The starting design is an antibody Fv that sits against ferredoxin with loops from both its heavy and light chains. Every structure and binding outcome here comes from a model, and none has been measured.

Target: MQKVIHERDKCIGCGACAAVCPDFFEMGDDGKSVLKGGKKVGKDFELTVKDAGCCKDAENACPVQIIHVK

Starting design: VH: QVQLVQSGAEVKKPGASVKVSCKASGYTFTSYFIHWVRQAPGQGLEWMGTIYPKSGVSNYAQKFQGRVSMTRDTSTSTVYMELSSLRYEDTAVYYCARTLKVKKGGKLRLFANALAYWGQGTLVTVSS VL: QSVLTQPASVSGSPGQSITISCTGTSSDVRRLDYVSWYQQHPGKAPKLMIYEASERPSGVSSRFSGSKSGNTASLTISGLQAEDEADYYCFSFLSGGQLVFGGGTKLTVL

Numbering is sequential along each chain. Binder residues carry H: for heavy or L: for light, and unprefixed residues are the target's.

H:Phe33, H:Tyr52, H:Ser55 and H:Val57 cover a helical patch of Ala16, Ala19 and Val20, along with nearby Pro22. In CDR-H3, H:Arg109 and H:Leu110 reach Asn60, Ala61 and Gln65. The light chain surrounds two loops, one bearing Ile12, Gly13 and Cys14, the other Pro63 and Val64. This is the first working design.

The first design swaps H:Lys54 to Ser, H:Leu110 to Ile and L:Ser95 to Pro. Together they lower predicted affinity. H:Ile110 keeps the backbone hydrogen bond with Asn60 and the packing on Ala61, and L:Pro95 only grazes the target, as serine did. H:Ser54 gives up a faint contact with Asp57. Losing a positive charge near that acid may matter, but the swaps cannot be separated.

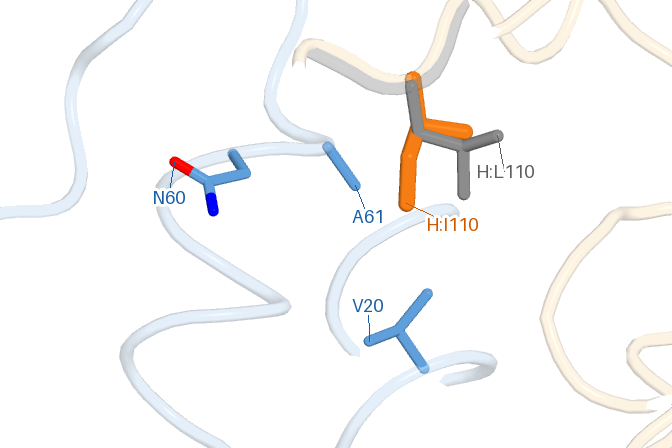
H:Leu110 to Ile near Val20, Asn60 and Ala61, with the old side chain gray, the new one orange and the target's residues blue. Here and below, any dashes link polar atoms that lie close in one sampled model; the discussion ignores those that don't recur across predictions.

The next design combines H:Lys107 to His, H:Leu110 to Val and L:Gly97 to Leu, and its predicted binding is far weaker than the working design's. Histidine removes a like-charge approach to Lys56, but H:Val110 loses Ala61. In CDR-L3, L:Leu97 packs on Gly15 and Ala16, and its backbone bond moves from Gly13 to Cys14. Elsewhere, L:Arg31 and L:Phe93 stop packing on Ile12, and H:Tyr52 on Ala19, suggesting that the whole interface has shifted.

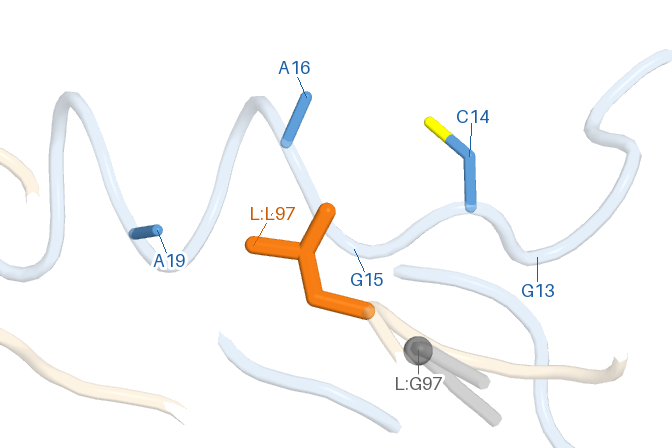
L:Gly97 to Leu beside Gly13, Cys14, Gly15 and Ala16.

With H:Tyr52 to Ile, H:Ala112 to Leu and L:Arg31 to Trp in place, modelled binding is much weaker. The complex can no longer be placed with confidence, so only the old contacts offer clues. These swaps remove a ring from Ala19 and Val20, add bulk near Ala16 and replace the arginine that bonds to the Ile12 backbone. Any of them could be responsible.

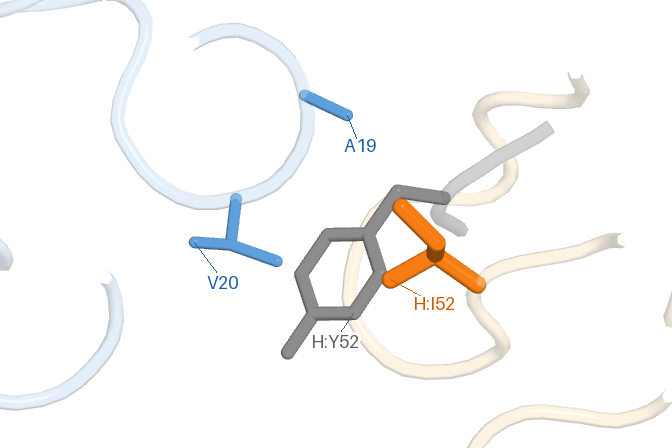
H:Tyr52 to Ile, shown with Ala19 and Val20.

If you swap H:Leu110 to Val, L:Asp28 to Glu and L:Tyr34 to Phe, predicted binding goes down. The contacts do not explain why. H:Val110 keeps its bond with Asn60 and this time packs on both Asn60 and Ala61. L:Phe34 covers Ile12, Pro63 and Val64 as tyrosine did, and neither acid at L:28 makes steady contact.

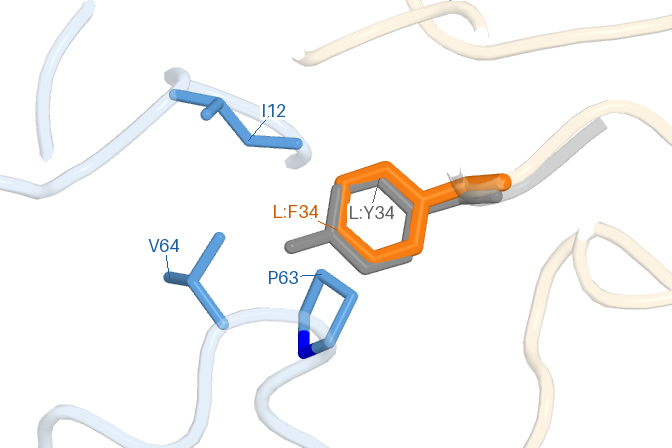
L:Tyr34 to Phe beside Ile12, Pro63 and Val64.

The design with H:Arg109 to Asn, L:Arg31 to Lys and L:Phe93 to Arg performs far worse in the model than the working design. No reliable binding arrangement emerges. L:Phe93 lay on Ile12, Cys14 and Pro63, a nonpolar surface that probably suits a charged group poorly. The two replaced arginines also supplied hydrogen bonds, to Gln65 and the Ile12 backbone, so the cause stays open.

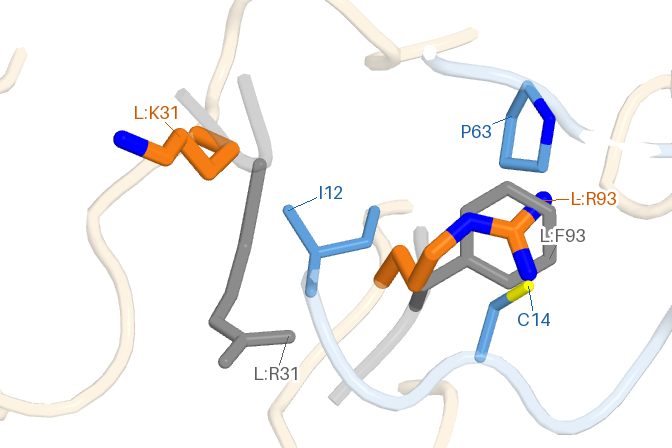
L:Phe93 to Arg and L:Arg31 to Lys, shown with Ile12, Cys14 and Pro63.

If we introduce L:Arg30 to Trp, L:Tyr34 to Trp and L:Ser95 to Asn, the prediction is much looser binding. Again the model cannot settle on a position. All three original residues border Ile12, and L:Arg30 also bonds to the Lys10 backbone. Two tryptophans may be more than this corner can hold.

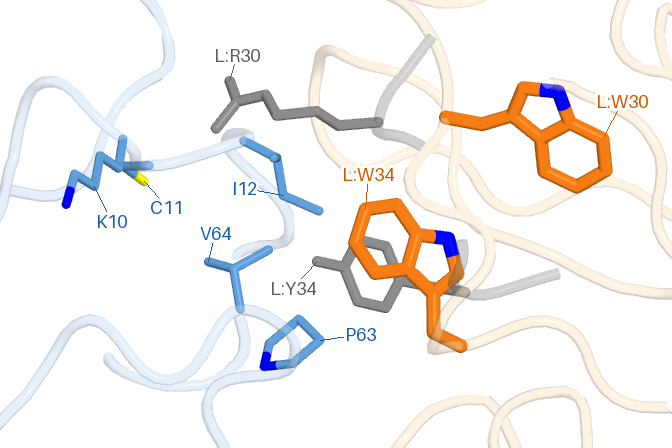
L:Tyr34 to Trp and L:Arg30 to Trp, shown with Lys10, Ile12, Pro63 and Val64.

The single swap L:Gly97 to Val leaves predicted affinity about unchanged. Valine gains packing on Cys14 and Met27, but the backbone bond from L:97 to Gly13 disappears, as do those from L:Gly96 to Gly13 and Gly31. This looks like an even trade of hydrogen bonds for nonpolar contact. The starting design remains the working design.

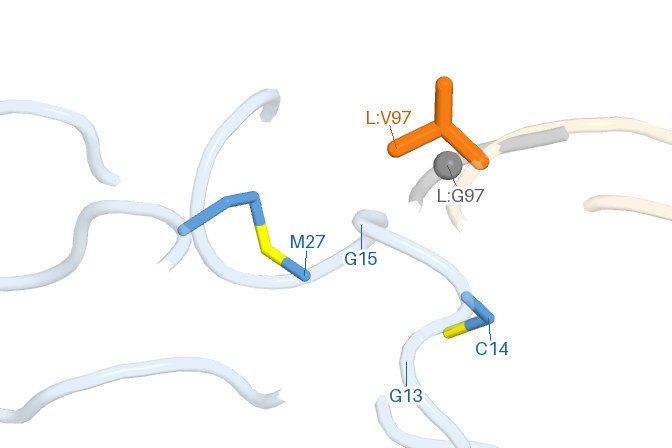
L:Gly97 to Val beside Gly13, Cys14 and Met27.

Next comes H:Phe33 to Tyr in CDR-H1, whose computed binding is far weaker than the working design's. The ring still packs on Ala16, Ala19 and Val20 and even gains a hydrogen bond to the Ala16 backbone, so the contacts alone do not account for the loss. Burying a hydroxyl against this nonpolar patch may cost more in lost water and crowding than the bond repays.

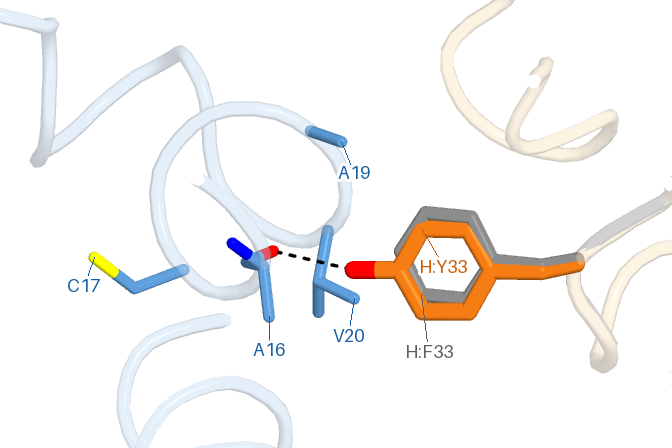
H:Phe33 to Tyr against Ala16, Ala19 and Val20.

With H:Tyr52 to Met in CDR-H2, predicted binding is weaker than for the working design. Methionine reaches the same partners, Ala19 and Val20. A flat, rigid ring plausibly covers these small side chains better than a flexible chain does.

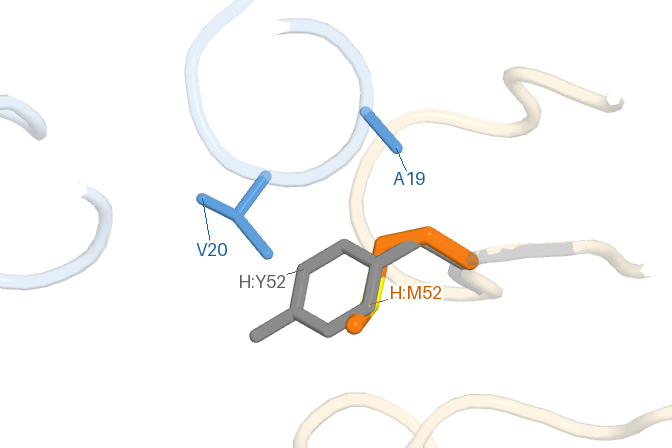
H:Tyr52 to Met against Ala19 and Val20.

If you swap H:Leu108 to Glu, L:Tyr34 to Phe and L:Phe93 to Tyr, predicted binding goes up. The contacts barely change and offer no explanation. H:Glu108 just brushes Asn60, L:Phe34 retains Ile12, Pro63 and Val64, and L:Tyr93 retains Ile12, Cys14 and Pro63. L:Phe34 also appeared in an earlier design that lost ground, and no swap can be credited alone. All three enter the working design.

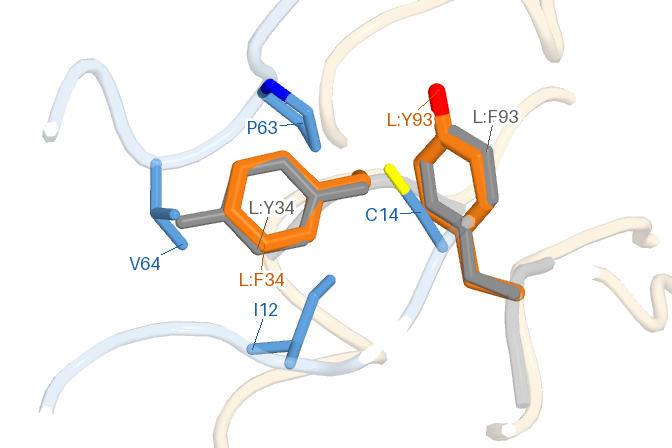
L:Tyr34 to Phe and L:Phe93 to Tyr around Ile12, Cys14, Pro63 and Val64.

The L:Gly97 to Ala design performs better in the model than the new working design. Alanine keeps the backbone bond with Gly13, which both valine and leucine lost, and adds no new partner. A methyl group may steady the loop while being small enough to leave the backbones paired. L:Ala97 is carried forward.

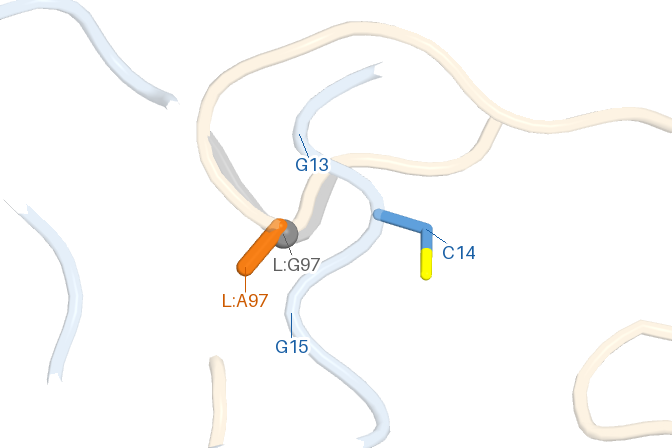
L:Gly97 to Ala beside Gly13, Cys14 and Gly15.

If we introduce H:Arg109 to Gln, L:Tyr93 to Phe and L:Gly96 to Leu, we see looser predicted binding. H:Gln109 keeps a hydrogen bond to Gln65 and adds bonds to the Asn60 and Cys62 backbones, but no longer packs on Gln65. L:Phe93 touches the same residues as tyrosine, and L:Leu96 keeps the Gly13 bond. The extra bonds seem not to offset some other cost, perhaps the lost packing or a loop that is less comfortable without glycine.

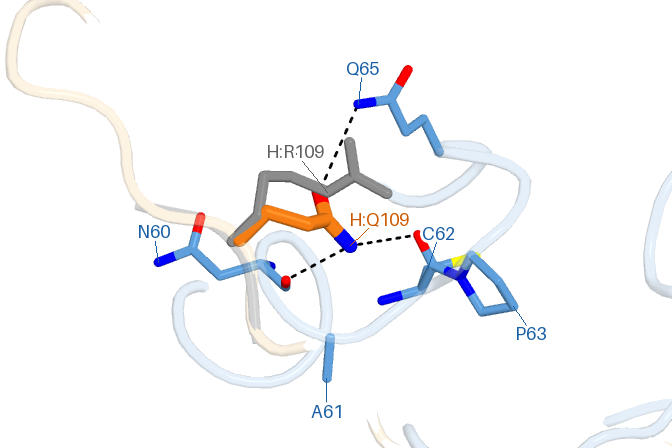
H:Arg109 to Gln near Asn60, Cys62 and Gln65.

Swapping H:Ser55 to Thr, L:Arg30 to Lys and L:Leu99 to Gln raises predicted affinity. H:Thr55 keeps the hydrogen bond to the Ala19 backbone and the packing on Pro22, and now also touches Val20. L:Lys30 stays on Ile12 but gives up the Lys10 bond, while L:99 has no steady contact before or after. Threonine's added methyl is a plausible source of the gain, though it is not tested alone. All three swaps join the working design.

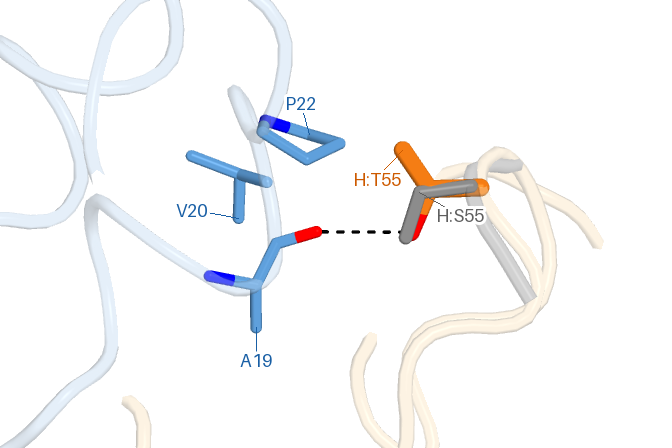
H:Ser55 to Thr beside Ala19, Val20 and Pro22.

For the design with H:Thr55 to Leu, L:Tyr93 to Leu and L:Gly96 to Met, modelled binding is far weaker than the working design's. Each position loses something. H:Leu55 has no hydroxyl to offer Ala19 and keeps only Pro22. L:Leu93 no longer reaches Ile12, and L:Met96 holds the backbone bond with Gly13 but not the one with Gly31.

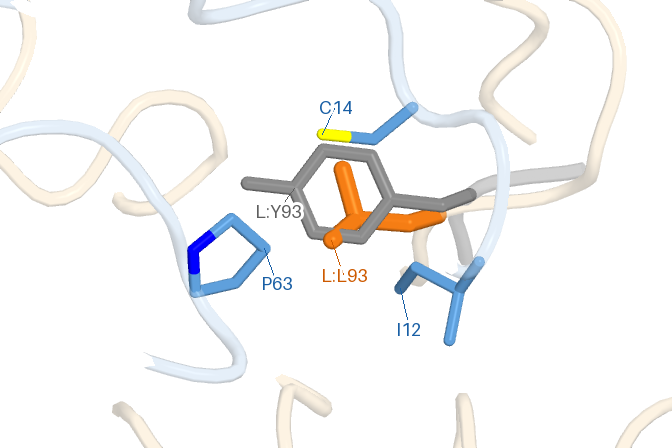
L:Tyr93 to Leu, shown with Ile12, Cys14 and Pro63.

With H:Arg109 to Asn, L:Arg31 to Phe and L:Tyr93 to Val in place, predicted binding is much weaker. H:Asn109 bonds to Gln65 without packing on it. L:Phe31 packs on Ile12 but cannot donate the side-chain hydrogen bond to its backbone. L:Val93 touches only Cys14, apparently too short to span Ile12 and Pro63 as a ring does.

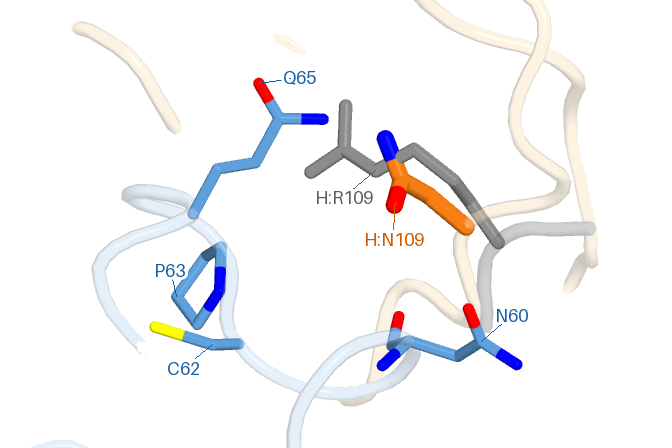
H:Arg109 to Asn near Asn60, Cys62 and Gln65.

If you swap H:Thr55 to Asp alone, predicted binding goes down. Aspartate retains Pro22 but loses both the Ala19 hydrogen bond and the Val20 packing. Serine and threonine can donate a bond to a backbone carbonyl and a charged carboxylate cannot, which fits the result.

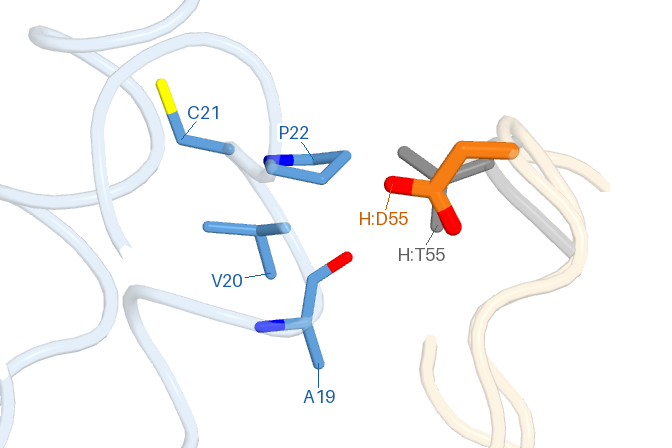
H:Thr55 to Asp beside Ala19, Val20 and Pro22.

The best design overall is therefore the last working design, carrying H:Thr55, H:Glu108, L:Lys30, L:Phe34, L:Tyr93, L:Ala97 and L:Gln99. It is predicted to bind far better than the start, with a confidently modelled interface in which the unchanged H:Lys54 forms a salt bridge with Asp57.

Final design: VH: QVQLVQSGAEVKKPGASVKVSCKASGYTFTSYFIHWVRQAPGQGLEWMGTIYPKTGVSNYAQKFQGRVSMTRDTSTSTVYMELSSLRYEDTAVYYCARTLKVKKGGKERLFANALAYWGQGTLVTVSS VL: QSVLTQPASVSGSPGQSITISCTGTSSDVKRLDFVSWYQQHPGKAPKLMIYEASERPSGVSSRFSGSKSGNTASLTISGLQAEDEADYYCFSYLSGAQQVFGGGTKLTVL

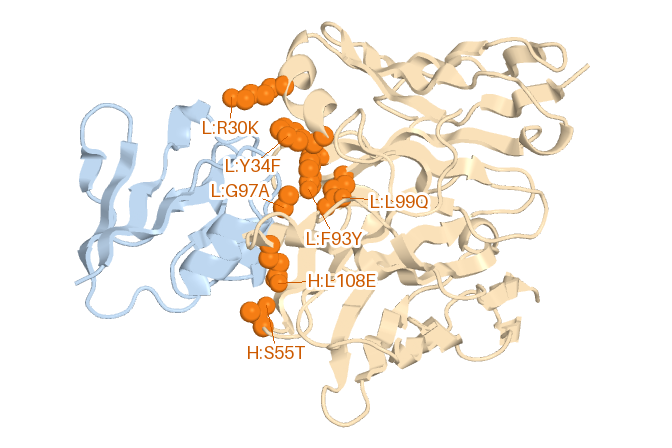
The whole final complex, with the target pale blue, the binder pale orange and the side chains that differ from the start as orange spheres.

On the helical patch of Ala16, Ala19 and Val20, the predictions favor aromatic cover, with phenylalanine over tyrosine at H:33 and tyrosine over methionine at H:52. H:55 does best with a small hydroxyl side chain that bonds to the Ala19 backbone, and threonine also reaches Val20. Aspartate there is disfavored.

Along Gly13, they favor small residues that keep the backbones paired: alanine at L:97 and, less certainly, glycine at L:96. Around Ile12, Cys14, Pro63 and Val64, the better-predicted designs have single aromatic rings at L:34 and L:93 and an arginine at L:31 bonded to the Ile12 backbone. They also keep H:Arg109 on Gln65, H:Leu110 at Asn60 and Ala61, and H:Lys54 near Asp57, though evidence for all these positions comes only from combined swaps.

With the same caveat, the predictions argue against tryptophans crowded around Ile12 and against charged or aliphatic replacements at L:93. An added hydrogen bond does not by itself improve a design, and the changes the predictions favor are mostly modest ones that preserve the existing packing.